Tuning a nanobody against the ribonuclease VapC

This site on the bacterial ribonuclease VapC poses a mixed chemical problem. Its helices present leucine, isoleucine and tyrosine alongside acidic and basic residues, so a binder has to cover nonpolar surface while leaving nearby charges with water or a partner. All structures and binding outcomes here are computed predictions, and none comes from an experiment.

Target sequence: MNDRVLLDTNILVYLYDIAEKSKRERALTVVDDLIRTTRAVISPQVMGEFFQAVTRSRRPLLTHEEALARIRQYLIACEVVPITELIVLEATRGVESYRFSYWDAQIWATARLNQITTVYSEDFNSGATIEGIHFVNPLNDGGRLSFR

Starting nanobody: EVQLVESGGGLVQPGGSLRLSCAASGRTIEDYTTAWFRQAPGQEREFVAGISWVGGSTLYADSVRGRFTNSRDNSKNTLYLQMNSLRAEDTAVYYCAADRNVFLGIKRLLLNLAYWGQGTLVTVSS

Backbone model:
């Protein structure tokens, strides 16, 4: 079994989205399993994006203090991989080669340069494999196959 | 603030059953990770069973798996522990505990939840 999974921001946001009960339950099952089996990986990019996503919407899911508390939990529970200058260079290549947005390219590059072959995300095409990185939507993507 | 009050403890014979309840007040438990712990005289408090927030995941201590069932009813803001096939070593004070959005997989946080009940005594004896 492939060990590590890099978690994209949207998977973590669903954990606290009370309006999306079904996705919240599925995301929790998935993420708790990854934590229990020591396979969950995050990056500072994902933590920063998470903070902004849960605090800065019209209807924030979490206060700043609550968001920080959740980030501290993730930093305890997950392997944390840093964003390096080599990841930035790889991300720019991803933008050019595969027409990723920069921030999506950085997720892909982080996985590649840390030898993590699986990324869980709702926003990437589920089942796509790009230079050995397999993108999976664990929340039943609902058939979303479009560009970002 | 969450207040937790356990009930349902008592004296039972080996092989018997008991159902513990934990009534929560102050806040709904829907966003709370909830768990049962127990402490026998002279022993450290030990984890028994837990349910993540929203009910998305469950965890049991090996010593009770297959004999105890942890559940909750969000509409009644109440946790339950159904204890079957009770043994003398199950004798303990049982506590319910809760904390907001704590993953069951993070043992050190699970052992240090924010809110605790006062406990209910279960005695398993002939």
């Amino acid at each position: 079994m492939n060990d590590r999974v890099l978690l994209d921001t949207n998977i973590l946001v669903y954990l606290y989205d009370i309006a999306e009960k079904s996705k919240r339950e599925r995301a929790l099952t998935v993420v708790d399993d990854l934590i229990r089996t020591t396979r969950a990986v995050i990056s500072p990019q994902v933590m920063g994006e998470f903070f902004q996503a849960v605090t800065r919407s019209r209807r924030p899911l979490l206060t700043h203090e609550e968001a920080l508390a959740r980030i501290r939990q993730y930093l305890i529970a997950c392997e944390v991989v840093p964003i390096t200058e080599l990841i930035v260079l790889e991300a720019t290549r991803g933008v050019e080669s595969y027409r990723f947005s920069y921030w999506d390219a950085q997720i892909w590059a982080t996985a590649r340069l840390n030898q993590i072959t699986t990324v869980y995300s709702e926003d990437f095409n589920s089942g796509a494999t790009i230079e050995g990185i397999h993108f999976v939507n664990p929340l039943n993507d609902g058939g979303r196959l479009s560009f970002r | 603030e969450v207040q937790l009050v356990e009930s349902g403890g008592g004296l039972v014979q080996p092989g018997g059953s008991l159902r513990l309840s934990c009534a929560a007040s102050g806040r709904t438990i829907e966003d709370y990770t909830t768990a049962w712990f127990r402490q026998a005289p002279g022993q450290e408090r030990e984890f028994v069973a837990g349910i993540s927030w929203v009910g998305g995941s469950t965890l049991y201590a090996d010593s009770v798996r297959g004999r105890f069932t942890n559940s909750r009813d969000n509409s009644k803001n109440t946790l339950y522990l159904q204890m079957n096939s009770l043994r003398a070593e199950d004798t303990a004070v049982y506590y319910c505990a809760a904390d907001r959005n704590v993953f069951l997989g993070i043992k050190r946080l699970l052992l240090n939840l924010a809110y605790w009940g006062q406990g209910t005594l279960v005695t398993v004896s002939s």

Numbering runs sequentially along each chain, without an antibody scheme. Initially, the nanobody's CDR1 pairs with target R24, CDR2 lies over target L15 and L28, and CDR3 reaches from target D32 across to the helix carrying Q73 and I76. Each round modifies the current lead, meaning the best design so far.

Round 1 makes L104S in CDR3, which is predicted to bind far worse. The leucine's backbone hydrogen-bonds to target D32, while the serine variant cannot be placed reliably on the target. Serine has the same backbone groups, so that bond alone doesn't explain the drop. The larger nonpolar side chain may help shape the loop.

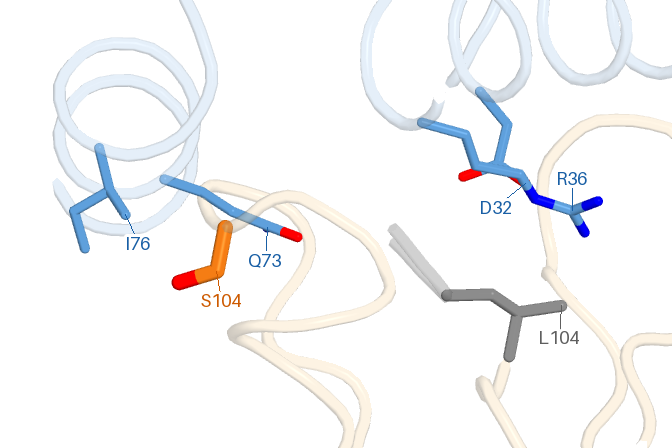
L104S is overlaid on the starting pose near target D32, R36, Q73 and I76, with the old side chain gray, the new one orange and target residues blue. Dashes in these pictures mark polar contacts in a single prediction; a bond that most other predictions lack is treated as absent in the text.

Round 2 makes R108E in CDR3, and predicted affinity is higher. The arginine rests against target I76, whereas the glutamate has no consistent contact with the target. The contacts don't account for the gain, though a less positive loop may be more favorable here. The R108E variant becomes the current lead.

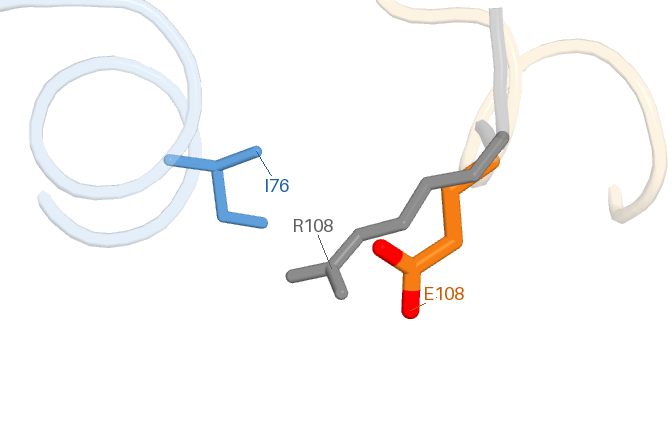
R108E is shown beside target I76.

In round 3, L104I leaves predicted binding about the same. Both isomers only graze target D32, and the changes elsewhere are mixed: binder S52 gains a hydrogen bond to D32, while binder S57 loses one to target R36. This position seems to tolerate different branching in a nonpolar side chain. The current lead keeps leucine.

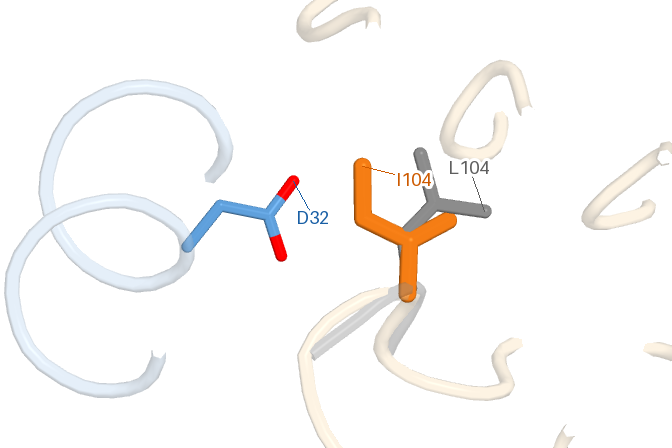
L104I is shown beside target D32.

Round 4 tries F103M in CDR3 and is predicted to weaken binding greatly. The phenylalanine nestles among target L15, L28, V31, D32, I35 and Y74, and its backbone hydrogen-bonds to target Q73. With methionine, no dependable binding arrangement emerges. A flexible chain probably cannot fill this largely nonpolar pocket as a rigid ring does.

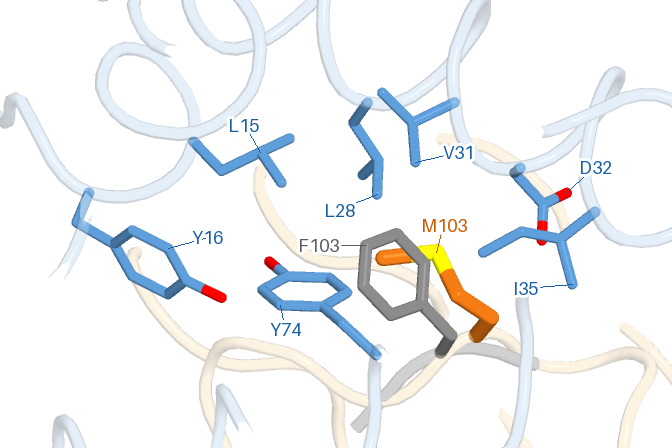
F103M is shown among target L15, L28, V31, I35 and Y74.

With F103Y in round 5, predicted affinity is far lower. Tyrosine retains the ring that sits between target L28 and Y74, yet the model no longer settles on a trustworthy complex. The pocket may have neither room nor a hydrogen-bond partner for the added hydroxyl.

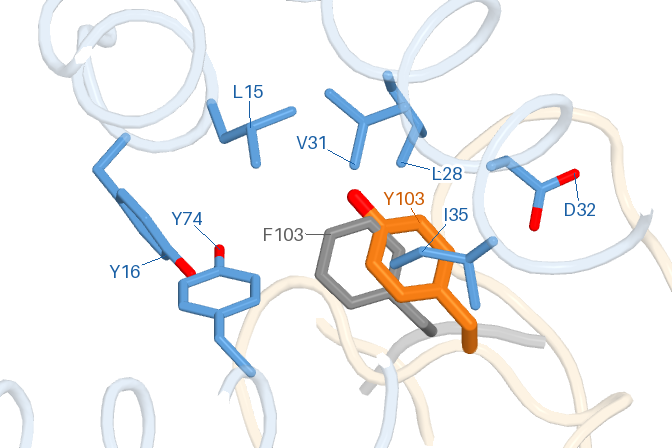
F103Y is shown among target L15, L28, D32, I35 and Y74.

The round 6 variant, F103L, is predicted to bind much worse. Its placement is too uncertain to say which of the ring's contacts survive. Leucine is hydrophobic but shorter and not flat, suggesting that greasiness alone does not satisfy this pocket.

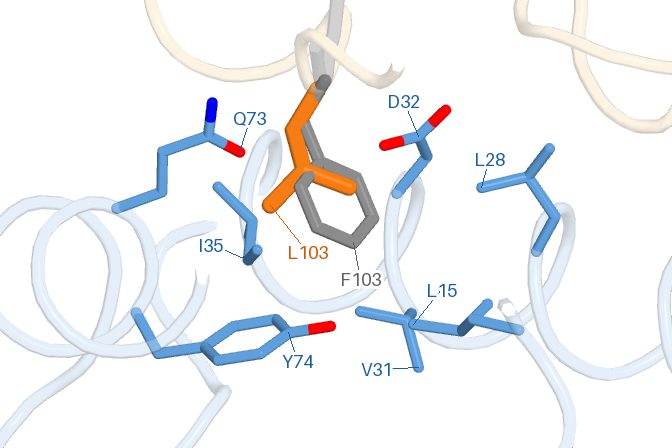
F103L is shown with target L15, L28, I35, Q73 and Y74.

Round 7 introduces L109Q in CDR3, and predicted affinity falls. Leucine leans on target Q73, and glutamine keeps that contact while adding a hydrogen bond to it. However, binder F103 trades its backbone bond to Q73 for simple packing. The new bond may just displace an existing one, at the cost of removing water from an amide.

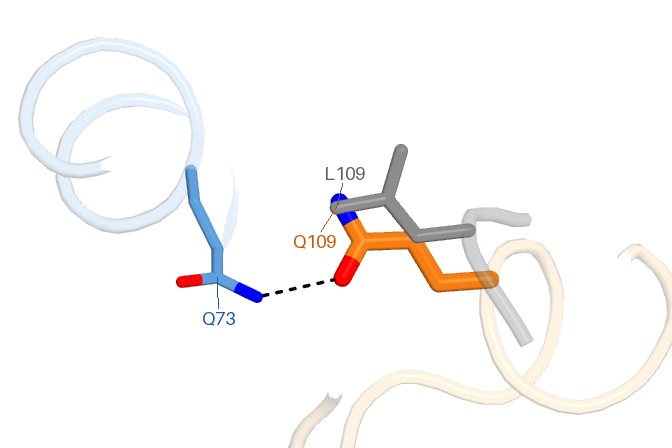
L109Q is shown beside target Q73.

In round 8, the CDR3 substitution I106Q is predicted to weaken binding. Glutamine preserves isoleucine's packing against target Q73 and A77 and adds a hydrogen bond to Q73. Meanwhile Q73 loses its bond to the binder's F103 backbone and its contact with binder L109. The extra bond apparently fails to repay the disturbance to its neighbors.

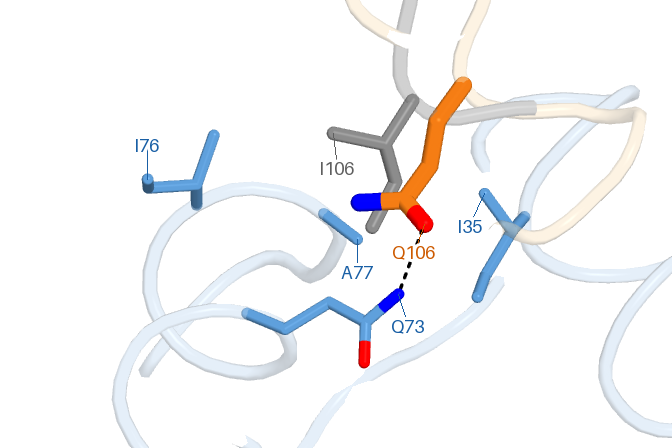
I106Q is shown with target I35, Q73, I76 and A77.

Round 9 puts N101P into CDR3, and the variant is predicted to bind far worse. The asparagine lies against target Y16 and R70, hydrogen-bonds to R70, and bonds to target Q73 through its backbone. The proline variant yields no credible pose. Proline removes both the side-chain amide and the backbone NH and restricts the chain, which could distort the loop leading to binder F103.

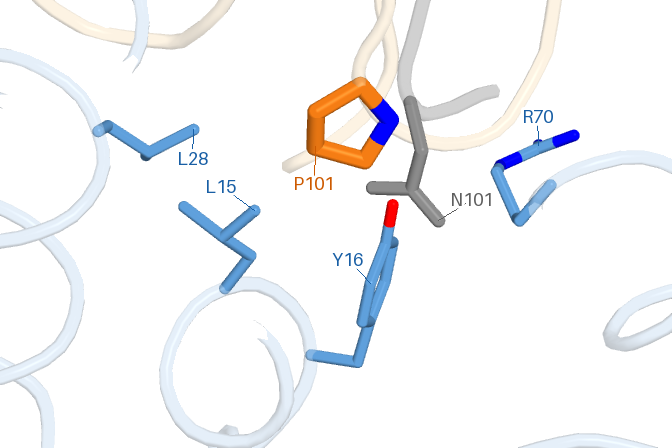
N101P is shown with target L15, Y16, L28 and R70.

Round 10 moves to CDR2 with G56R, which lowers predicted affinity. Glycine only skims target E25 and T29, whereas arginine lies against E25 and forms a salt bridge with it. The added contact doesn't explain the loss. Exposed salt bridges often contribute little, and this turn may need glycine's backbone freedom.

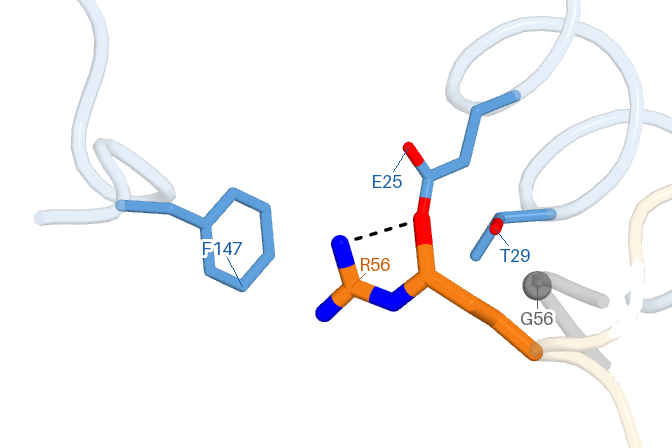
G56R is shown with target E25, T29 and F147.

V54E, the CDR2 substitution in round 11, is predicted to weaken binding. Valine fits against target R24, E25 and L28. Glutamate gains a salt bridge to R24 but gives up the other contacts. Losing nonpolar packing and bringing a negative charge near E25 plausibly outweigh the ion pair.

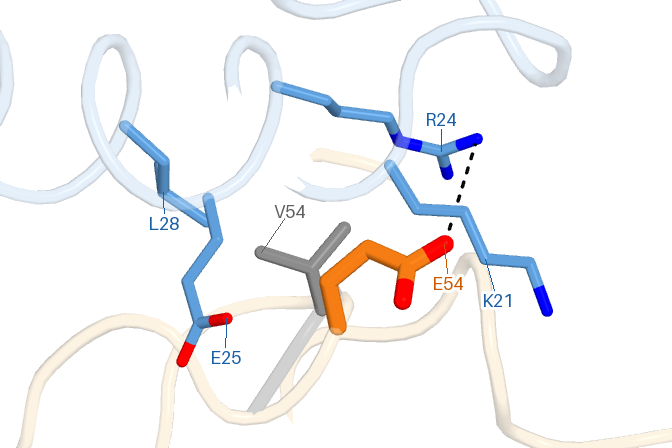
V54E is shown with target K21, R24, E25 and L28.

Round 12 tries I106S, and the variant is predicted to bind better. Isoleucine presses against target Q73 and A77, while serine merely brushes I35 and A77. Binder E108 now reaches target I76, and binder R100 no longer sits close to the like-charged target R70, although binder S57 loses its hydrogen bonds to target D32 and R36. A smaller side chain may let CDR3 settle more comfortably. The current lead is now R108E/I106S.

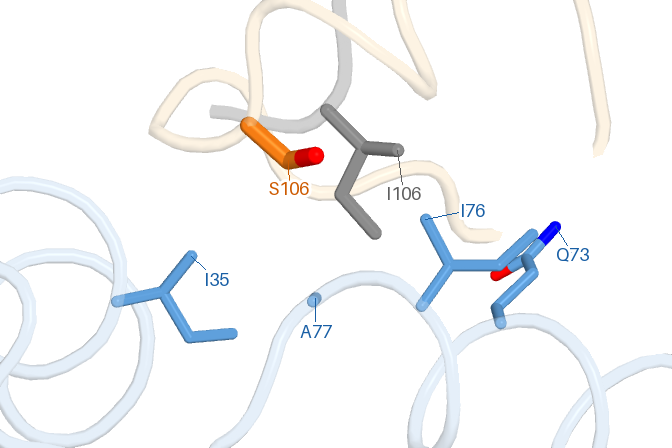
I106S is shown with target I35, Q73, I76 and A77.

Round 13 repeats N101P on this background, and predicted affinity is much lower. Here the asparagine still rests on target Y16 and R70 but lacks its earlier hydrogen bonds. Proline again leaves the pose unresolved, which points toward backbone shape or packing, more than those bonds, as the cause.

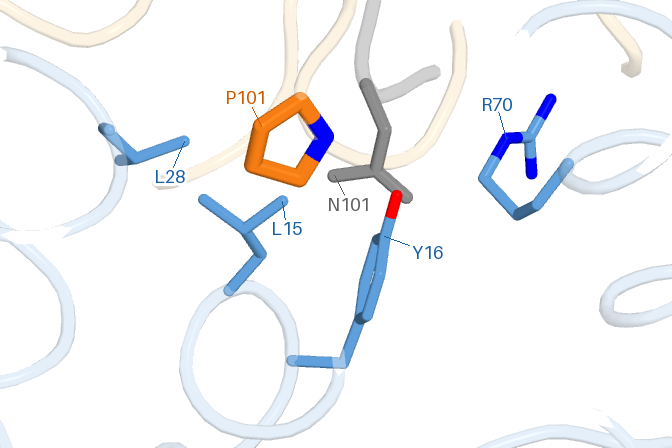
N101P is shown on the R108E/I106S background near target L15, Y16, L28 and R70.

In round 14, S106L is predicted to weaken binding sharply. Leucine replaces serine's light touch with packing against target I35, Q73 and A77. Some hydrogen bonds return elsewhere, but binder E108 and L109 both lose target I76, and binder R100 is again close to target R70. Together with the isoleucine and glutamine variants, this suggests that bulk here holds the loop in a poorer position.

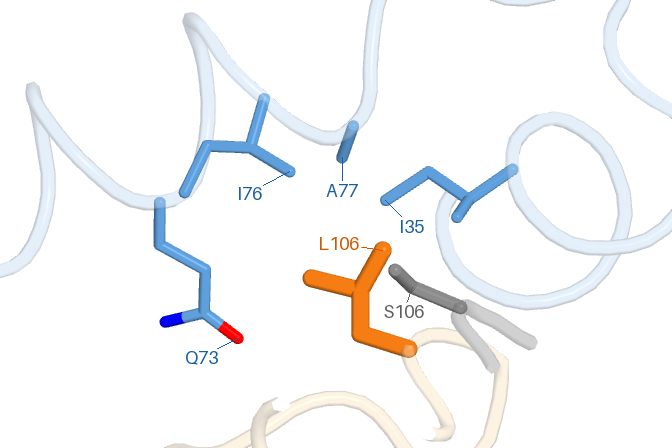
S106L is shown with target I35, Q73, I76 and A77.

Round 15 makes F103I, for a far lower predicted affinity. Isoleucine keeps the contacts with target I35 and Y74 but no longer reaches L15, L28, V31 or D32. New CDR2 contacts, including binder W53 against target Y16, do not compensate. The likely problem is a partly empty pocket, consistent with the earlier signs that it needs phenylalanine's shape.

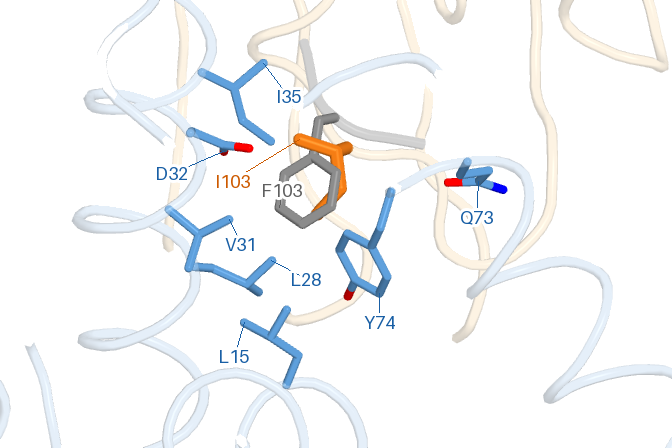
F103I is shown among target L15, L28, V31, D32, I35 and Y74.

The round 16 variant, L104T, is predicted to bind worse. Threonine keeps leucine's backbone hydrogen bond to target D32 and adds another through its hydroxyl. Since isoleucine is tolerated and serine fares badly, nonpolar bulk seems more useful here than an extra polar bond.

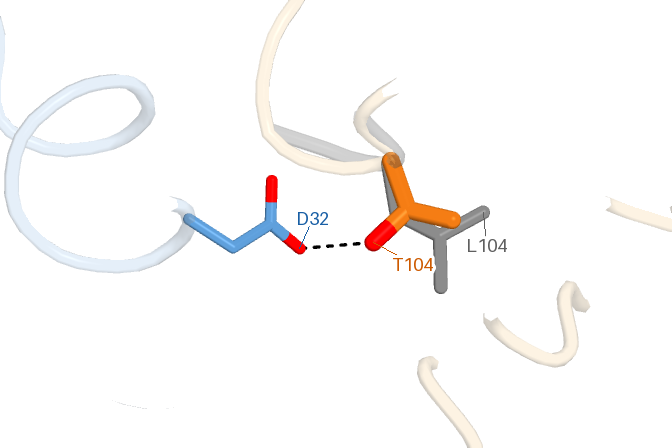
L104T is shown beside target D32.

The best design overall is R108E/I106S. It is predicted to bind far better than the starting nanobody, with moderate confidence in the modelled interface.

Final sequence: EVQLVESGGGLVQPGGSLRLSCAASGRTIEDYTTAWFRQAPGQEREFVAGISWVGGSTLYADSVRGRFTNSRDNSKNTLYLQMNSLRAEDTAVYYCAADRNVFLGSKELLLNLAYWGQGTLVTVSS

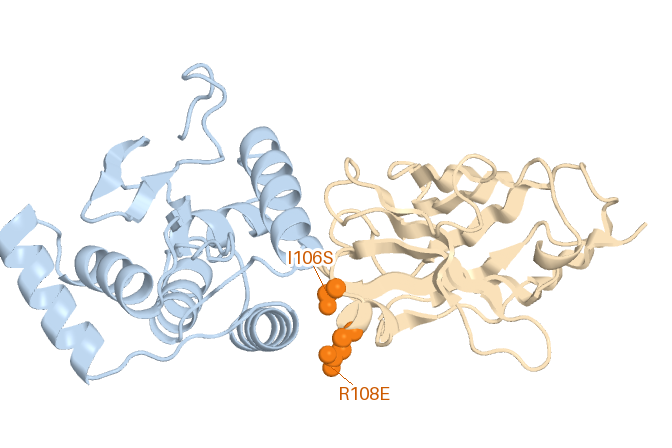
The final complex shows the target in pale blue and the nanobody in pale orange, with binder S106 and E108 as orange spheres.

For this target, the predictions favor a binder anchored by F103 in the pocket lined by target L15, L28, V31, I35 and Y74. Methionine, tyrosine, leucine and isoleucine all fall well short there. Around that anchor, binder N101 lies against target Y16 and R70, and the backbones of binder L104 and G105 bond to target D32, with leucine or isoleucine preferred at 104. In CDR2, W53 and V54 cover target L28, though W53 is never varied, and glycine is preferred to arginine at 56.

Along the target's Q73 to A77 stretch, the predictions favor a small serine at binder position 106, glutamate over arginine at 108, and leucine over glutamine at 109. They argue against proline at 101, bulk at 106, and trading a nonpolar side chain for a polar one merely to add a hydrogen bond or salt bridge.